Antibody variants against a KTSC domain-containing protein

An arginine sits in a loop of the target, a KTSC domain-containing protein from Pseudomonadota, where both chains of an antibody Fv meet it. All structures here are computed, and every effect on binding is judged from those models rather than measured.

Target sequence: MRAHRFPQSSMIARIGYDEETGILSISFHDTGKYLYYDVPVALFEEFCRAPSAGTFFNARIKDDFRCRRDPERRRFGPNA

Starting design: VH: QITLKESGPTLVKPTQTLTLTCTFSGFPLDTGIIKISWIRQPPGKALEWLASIWAHDDKNYNPSLKSRLTVTKDTSKNQVVLTMTNMDPVDTATYYCARSGKFGFDYWGQGTLVTVSS VL: DIQMTQSPSSLSTSVGDRVTITCRASQDIYDFLAWYQQKPGKAPKLLIYDADKLQSGVASRFSGSGSGTDFTFTISSLQPEDVATYFCQQDYAYPFTFGQGTKLEIK

Predicted structure:
Amino acid sequence: MRAHRFPQSSMIARIGYDEETGILSISFHDTGKYLYYDVPVALFEEFCRAPSAGTFFNARIKDDFRCRRDPERRRFGPNA
Amino acid sequence: QITLKESGPTLVKPTQTLTLTCTFSGFPLDTGIIKISWIRQPPGKALEWLASIWAHDDKNYNPSLKSRLTVTKDTSKNQVVLTMTNMDPVDTATYYCARSGKFGFDYWGQGTLVTVSS
Amino acid sequence: DIQMTQSPSSLSTSVGDRVTITCRASQDIYDFLAWYQQKPGKAPKLLIYDADKLQSGVASRFSGSGSGTDFTFTISSLQPEDVATYFCQQDYAYPFTFGQGTKLEIK
Repeated sequence: MRAHRFPQSSMIARIGYDEETGILSISFHDTGKYLYYDVPVALFEEFCRAPSAGTFFNARIKDDFRCRRDPERRRFGPNA
Repeated sequence: QITLKESGPTLVKPTQTLTLTCTFSGFPLDTGIIKISWIRQPPGKALEWLASIWAHDDKNYNPSLKSRLTVTKDTSKNQVVLTMTNMDPVDTATYYCARSGKFGFDYWGQGTLVTVSS
Repeated sequence: DIQMTQSPSSLSTSVGDRVTITCRASQDIYDFLAWYQQKPGKAPKLLIYDADKLQSGVASRFSGSGSGTDFTFTISSLQPEDVATYFCQQDYAYPFTFGQGTKLEIK
């Protein structure tokens, strides 16, 4: 389980990634936590290095992966 | 038009290594969301996912078989190769390669039956 | 691993009948459930993805429903060409897993 914070992003507070399940979590400042499924680890690593988390999300994540809003008691996949 | 085709031996002896090639066309394996997977089906039994490979060479393996499986790709030839070591008669199955992106396994090869017997 | 349990294992019914097949996941998989049709000697064909979304080019008599752990696949009016084995599959988490299948025949 790997995590990365974006202290300068107005949209995204942090992201998390579970390498065993391929599930990316994104914590948005305004709308809560969302899970994105079947995400390659290389894309998570690029996300961590993005100059703008919001721009990266909109360009590379938002429409390319299935997602669901994470209820607070569920973090990552059925085994997380 | 999207196609995938499996090629390789149809008969393998116990303990030998199986090598299968998936040749695909009609799509590039160069975006971060498309992957090629290997799935097998023993006669009369359920499908079993074996492995997946992504454009940037990330791989996922079925944990129950991970020590026996290797998947590689050659994107210049539009090929993905599965290697499975130490074959046993219980590994007799039809082996498929399939594409997946955002939604399920949407394109499949026609499969190749691999029989493992002495 | 997430187990997918299908029922019934086989079923025989008449042309025009409504067919219902169920699939149960051992854990919550939300709507990450696909249904496939497989005819003898052929590869599986994707019919339904995300539990209830019809794949392009698939006849409208096929449908799916459910979420969480309990899922249903329906053929509203069975046609002769629908004789096949039907499988559910979860794509929520690795390893991706399939149901044992339901063999559908016409009596």

Numbering runs sequentially along each chain, not by an antibody scheme. Binder residues are marked VH or VL, and unmarked residues belong to the target.

That arginine, R66, starts out in salt bridges with VL D50 and VL D91. The site also includes Y37 and R68 on strands, T21, D38 and P40 in loops, and V41, A42, D63 and D64 in helices. Each design is made from the best so far, the incumbent, and compared with it.

1. What does VH K35→H + VL Y30→Q do? The design is predicted to bind more weakly. In the incumbent, VH K35 forms a salt bridge with D38 and VL Y30 rests against R68. A shorter, mostly neutral histidine may fail to keep the bridge, but the variant cannot be placed reliably, and either mutation could be responsible.

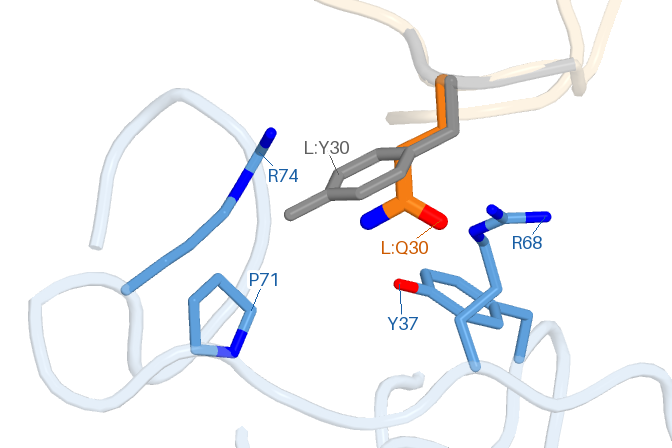
VL Y30→Q laid onto the earlier design's pose, with the old side chain gray, the new one orange, and target Y37, R68, P71 and R74 blue. Each close-up shows one of several predicted models, with close polar atoms joined by dashes; the text goes by what most predictions agree on, which may be fewer bonds.

2. How does VL F32→L + VL F96→L fare? The pair is expected to reduce affinity. VL F32 lies against Y37, R66 and R68, while VL F96 only grazes D38. Both rings give way to smaller side chains, and the resulting model is too uncertain to show their contacts.

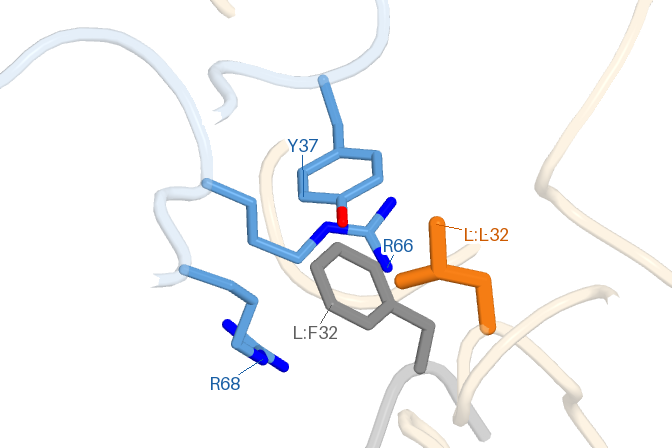
VL F32→L beside target Y37, R66 and R68.

3. What about VL F96→L alone? The predicted effect is negative, and the variant has no dependable placement. A glancing contact with D38 hardly explains this, so the ring may help support CDR-L3 or the pairing of the chains.

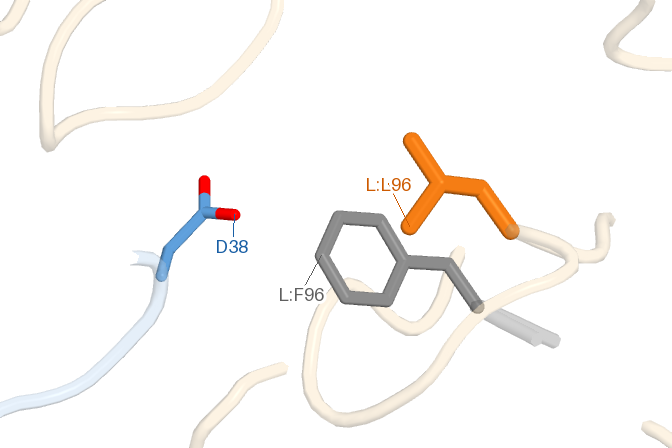
VL F96→L near target D38.

4. What follows from VH W54→M? It is predicted to weaken binding. This CDR-H2 tryptophan lies against P40, and where methionine would sit is unclear. Proline packs well on aromatic faces, which a flexible methionine probably cannot imitate.

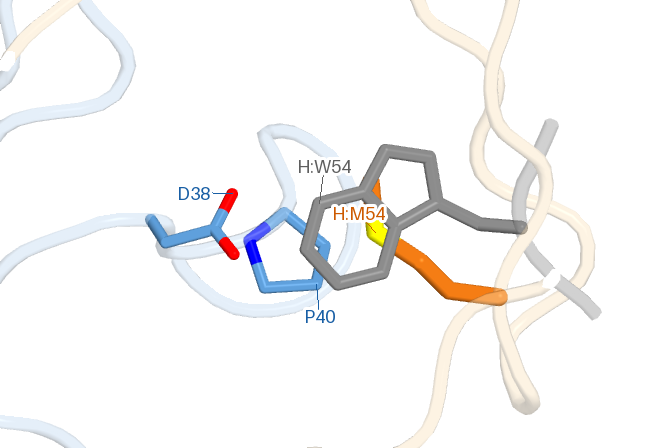
VH W54→M with target D38 and P40.

5. Does VL Y30→F make a difference? Predicted affinity is about the same, and the incumbent stays. Either ring rests against R68, suggesting that the tyrosine hydroxyl contributes little here.

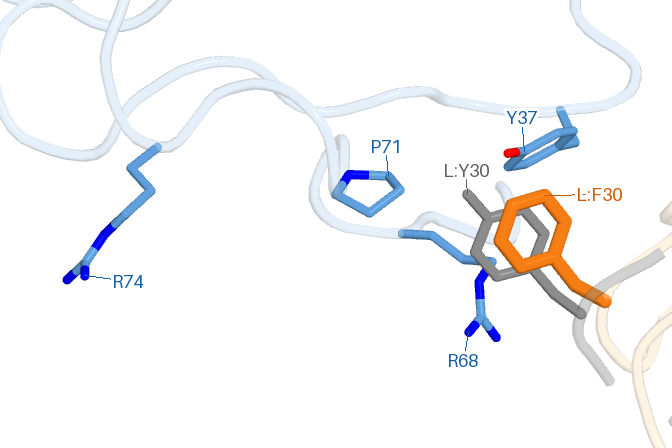
VL Y30→F among target Y37, R68, P71 and R74.

6. What happens with VL F32→I? The design is predicted to bind more tightly and becomes the incumbent. Isoleucine keeps the contacts with Y37, R66 and R68, while VL D50 gains a salt bridge to R68 and VL D91 settles against R66. The compact, branched side chain may leave the arginines more room to meet these aspartates.

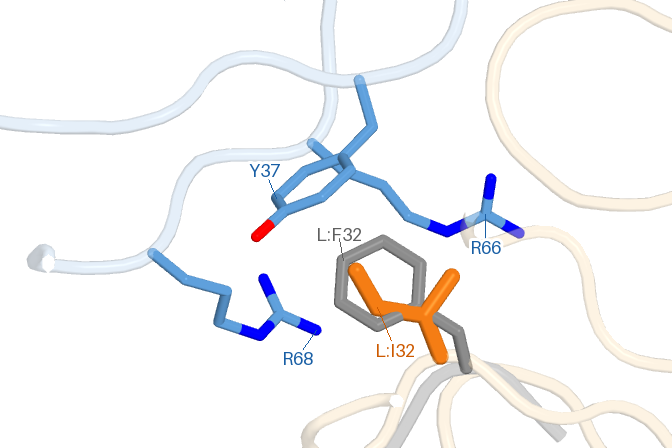
VL F32→I beside target Y37, R66 and R68.

7. How does VL Y94→L compare? It is expected to enhance affinity and is carried forward. Both residues pack against T21 and share a backbone hydrogen bond with it, but leucine gives up tyrosine's packing and hydrogen bond with D38. Those contacts seem dispensable, though their loss does not itself explain the gain.

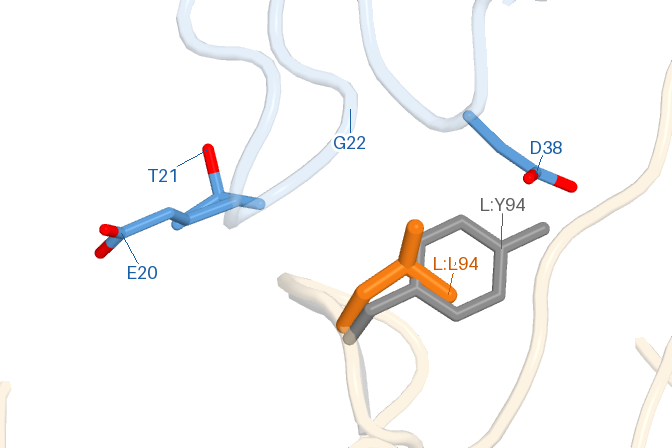
VL Y94→L with target E20, T21, G22 and D38.

8. What is the effect of VH K102→R? The design is expected to be a weaker binder. Arginine preserves this CDR-H3 residue's hydrogen bonds with D63 and R66 and its packing against D64. However, it loses F65, and VL F96 slips from D38. Since the charge is unchanged, lysine's slimmer tip may simply fit better.

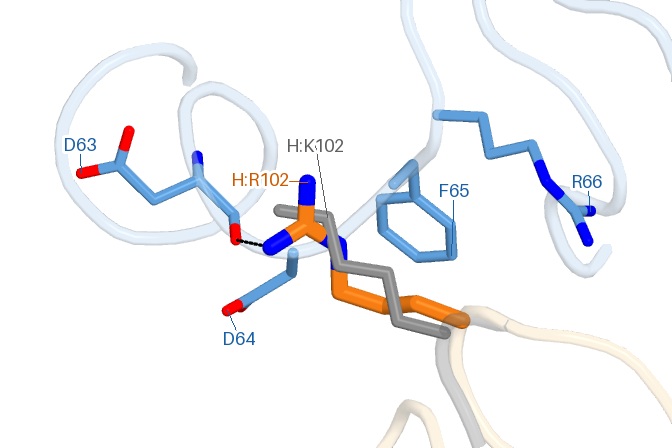
VH K102→R along target D63, D64, F65 and R66.

9. What comes of VH I33→G + VL Y92→F? Little change in affinity is predicted, and neither is kept. VL F92 covers I23 and Y37 as tyrosine does. Glycine gives up VH I33's packing on D64 and F65, merely brushing D64. VH D58 also loses its hydrogen bonds to the V41 and A42 backbone and approaches the like-charged E46. The contacts do not explain why these losses are tolerated.

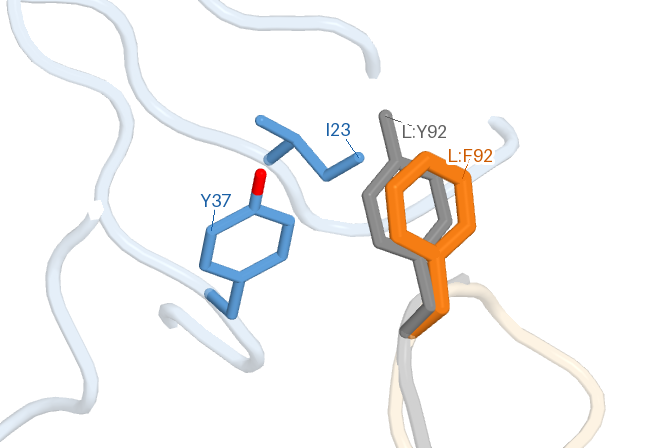
VL Y92→F beside target I23 and Y37.

10. How does VH K102→I + VL D91→F turn out? It is predicted to bind more weakly. VH I102 keeps the backbone hydrogen bond to R66 and packs against it, but loses D63, D64 and F65. VL F91 forfeits a salt bridge to R66 and finds no lasting contact. Both mutations remove polar interactions, so either could carry the cost.

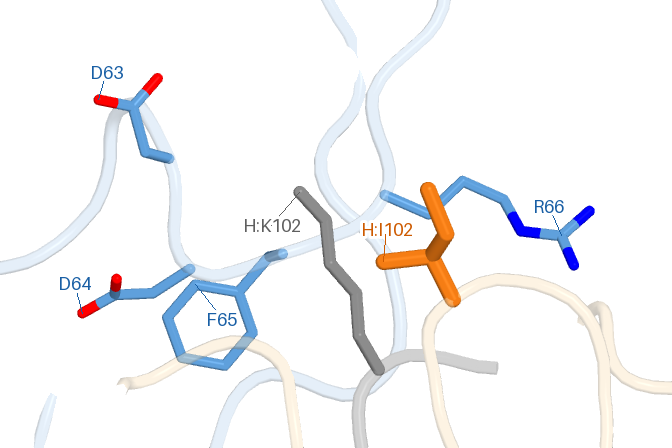
VH K102→I along target D63, D64, F65 and R66.

11. What does VH H56→I do? It is predicted to strengthen binding and joins the incumbent. Both side chains rest on P40, and elsewhere VL D50 gains packing against R66. A nonpolar side chain plausibly suits proline's hydrocarbon ring better than the more polar histidine does.

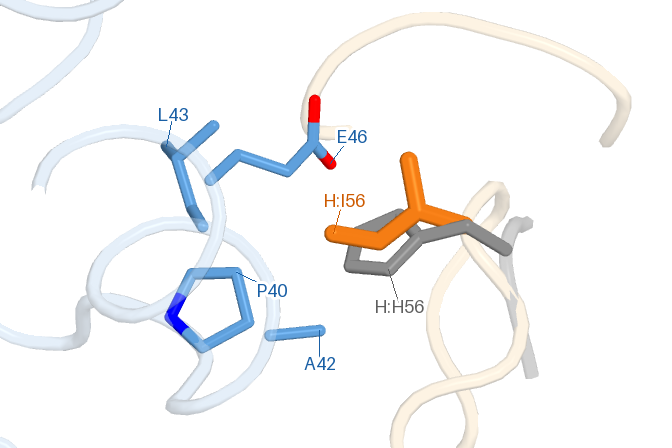
VH H56→I near target P40, A42, L43 and E46.

12. What happens with VL D50→L? It is expected to reduce affinity sharply. This CDR-L2 aspartate forms salt bridges with both R66 and R68, whereas leucine scarcely reaches R66. A new backbone hydrogen bond between VL D91 and R66 apparently cannot make up for the missing negative charge between the arginines.

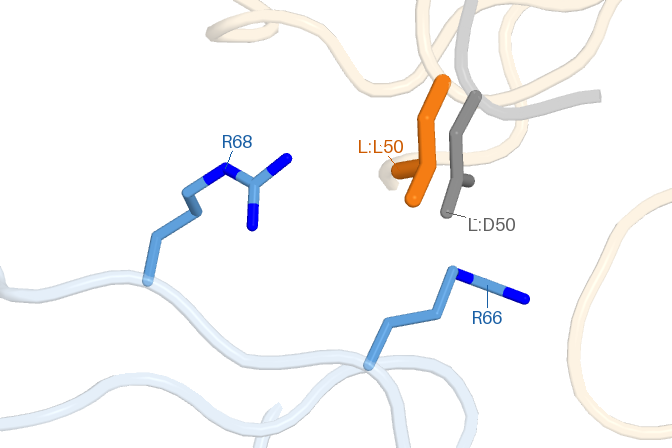
VL D50→L with target R66 and R68.

13. How does VH K35→Y fare? The design is predicted to bind far more weakly. Tyrosine cannot reproduce lysine's salt bridge to D38, and no trustworthy arrangement of the complex emerges. Lost charge and added bulk are both plausible causes.

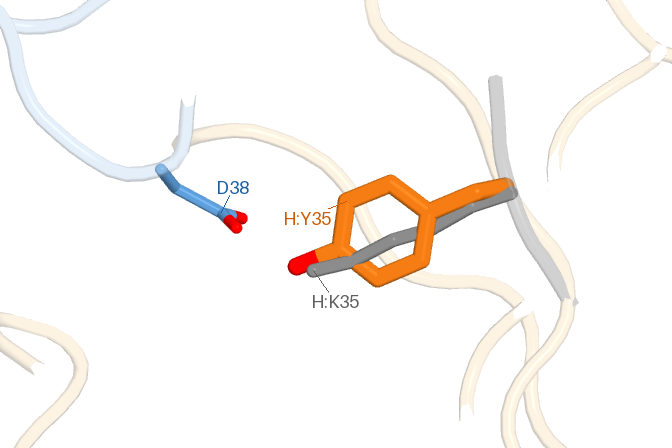
VH K35→Y laid onto the earlier design's pose, near target D38.

14. What about VH K35→R + VH W54→R? The predicted effect is strongly negative. VH R35 retains the salt bridge to D38, and VH R54 adds its own, plus a hydrogen bond to the D38 backbone, while still touching P40. Meanwhile, VH D58 loses its bond to V41 and its packing on A42, and VL D50 no longer packs against R66. Crowding bulky cations around one aspartate may disturb the surrounding fit, though neither mutation is tested alone.

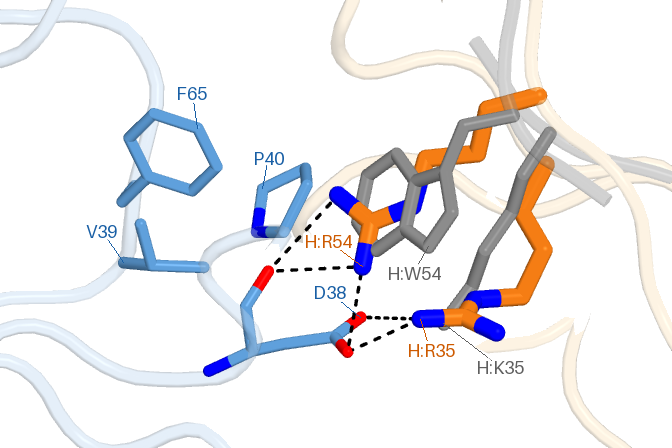
VH K35→R + VH W54→R with target D38, V39, P40 and F65.

15. What follows from VL D31→Y? Affinity is expected to hold about level, so the incumbent remains. Tyrosine loses the salt bridge to R68 and only skims R66 and C67, and some packing elsewhere is lost. VL D28 picks up a bridge to R68, which may compensate.

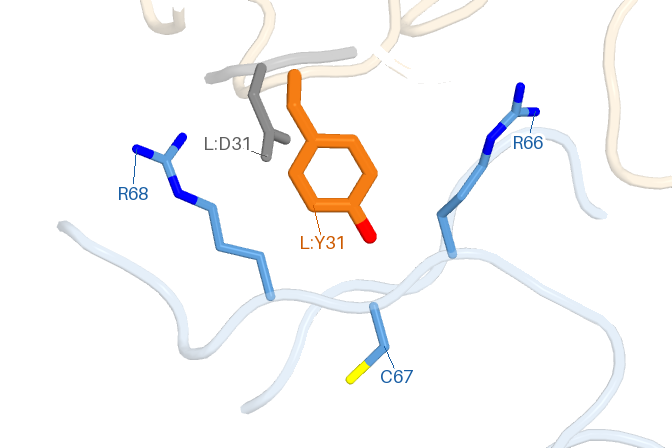
VL D31→Y near target R66, C67 and R68.

16. And VL D31→R? The design is predicted to bind about as tightly as the incumbent and is not kept. The arginine makes no persistent target contact, and VL D28 again pairs with R68. Even a charge reversal seems tolerable when a neighboring acid can step in.

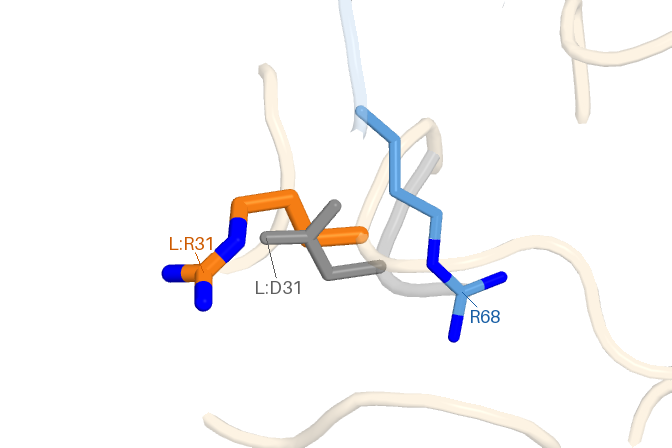
VL D31→R near target R68.

17. What does VH F103→Y + VL Y30→D do? The design is expected to be a stronger binder, and both mutations are carried forward. VH Y103 packs against R66, which phenylalanine only grazes. VL D30 keeps the contact with R68 and brings a complementary charge near it, although no salt bridge appears. Either mutation, or both, could supply the gain.

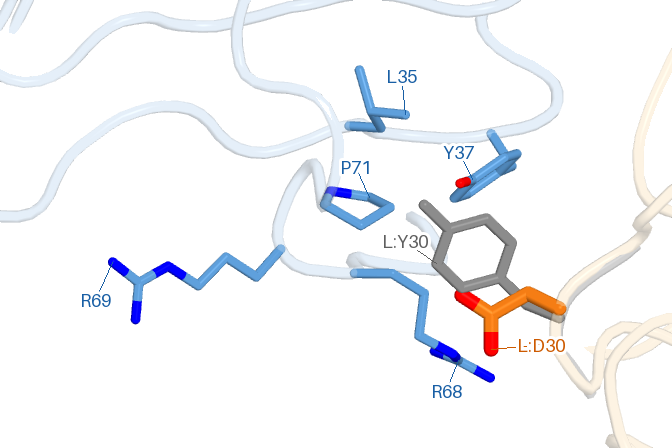
VL Y30→D among target L35, Y37, R68, R69 and P71.

18. What is the effect of VL I32→F, restoring the starting residue? It is predicted to weaken binding greatly. Phenylalanine still touches Y37, R66 and R68, but VL D91 loses its packing against R66, even as VH K102 gains some. This mirrors design 6 and suggests that shape matters here even when the partners are unchanged.

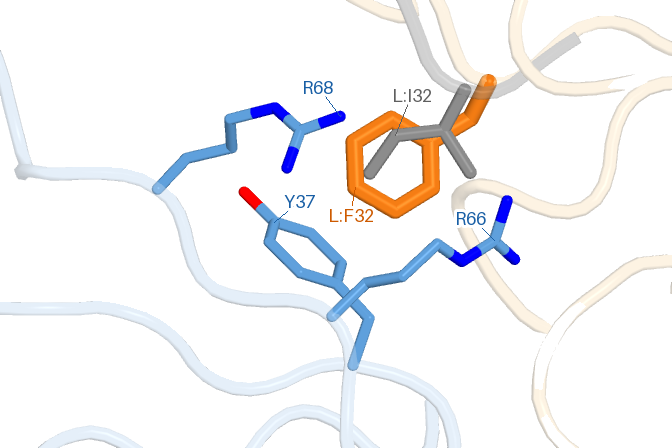
VL I32→F beside target Y37, R66 and R68.

Design 17 is the best overall and is predicted to bind far more tightly than the start, with a confidently modelled interface. It carries VH H56→I + VH F103→Y + VL Y30→D + VL F32→I + VL Y94→L.

Final sequence: VH: QITLKESGPTLVKPTQTLTLTCTFSGFPLDTGIIKISWIRQPPGKALEWLASIWAIDDKNYNPSLKSRLTVTKDTSKNQVVLTMTNMDPVDTATYYCARSGKYGFDYWGQGTLVTVSS VL: DIQMTQSPSSLSTSVGDRVTITCRASQDIDDILAWYQQKPGKAPKLLIYDADKLQSGVASRFSGSGSGTDFTFTISSLQPEDVATYFCQQDYALPFTFGQGTKLEIK

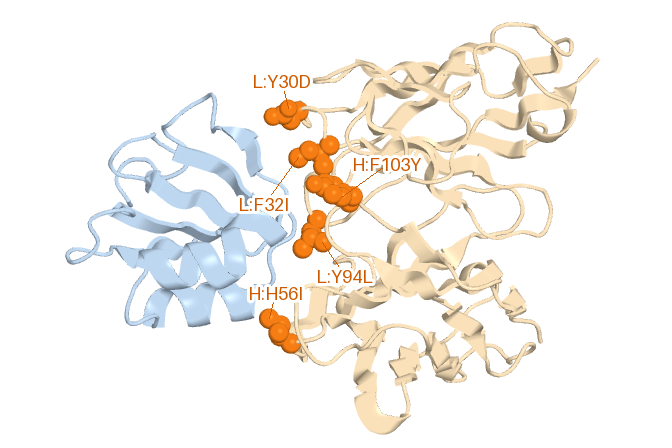
The whole final complex, with the target pale blue, the binder pale orange, and side chains that differ from the start as orange spheres.

The predictions favor a binder that surrounds R66 and R68 with acids and compact packing. VL D50 bridges both arginines, VL D91 pairs with R66, and isoleucine suits VL 32 much better than phenylalanine. VH Y103 and VL D30 are favored as a pair. Elsewhere, the models prefer lysine at VH 35 for D38 and at VH 102 for the stretch from D63 to R66, tryptophan at VH 54 and isoleucine at VH 56 against P40, and leucine at VL 94 against T21. VL 31 tolerates quite different side chains.

The predictions argue against removing the charge at VL 50 or VH 35, crowding D38 with arginines, putting arginine at VH 102, or trading the rings at VH 54 and VL 96 for smaller nonpolar side chains.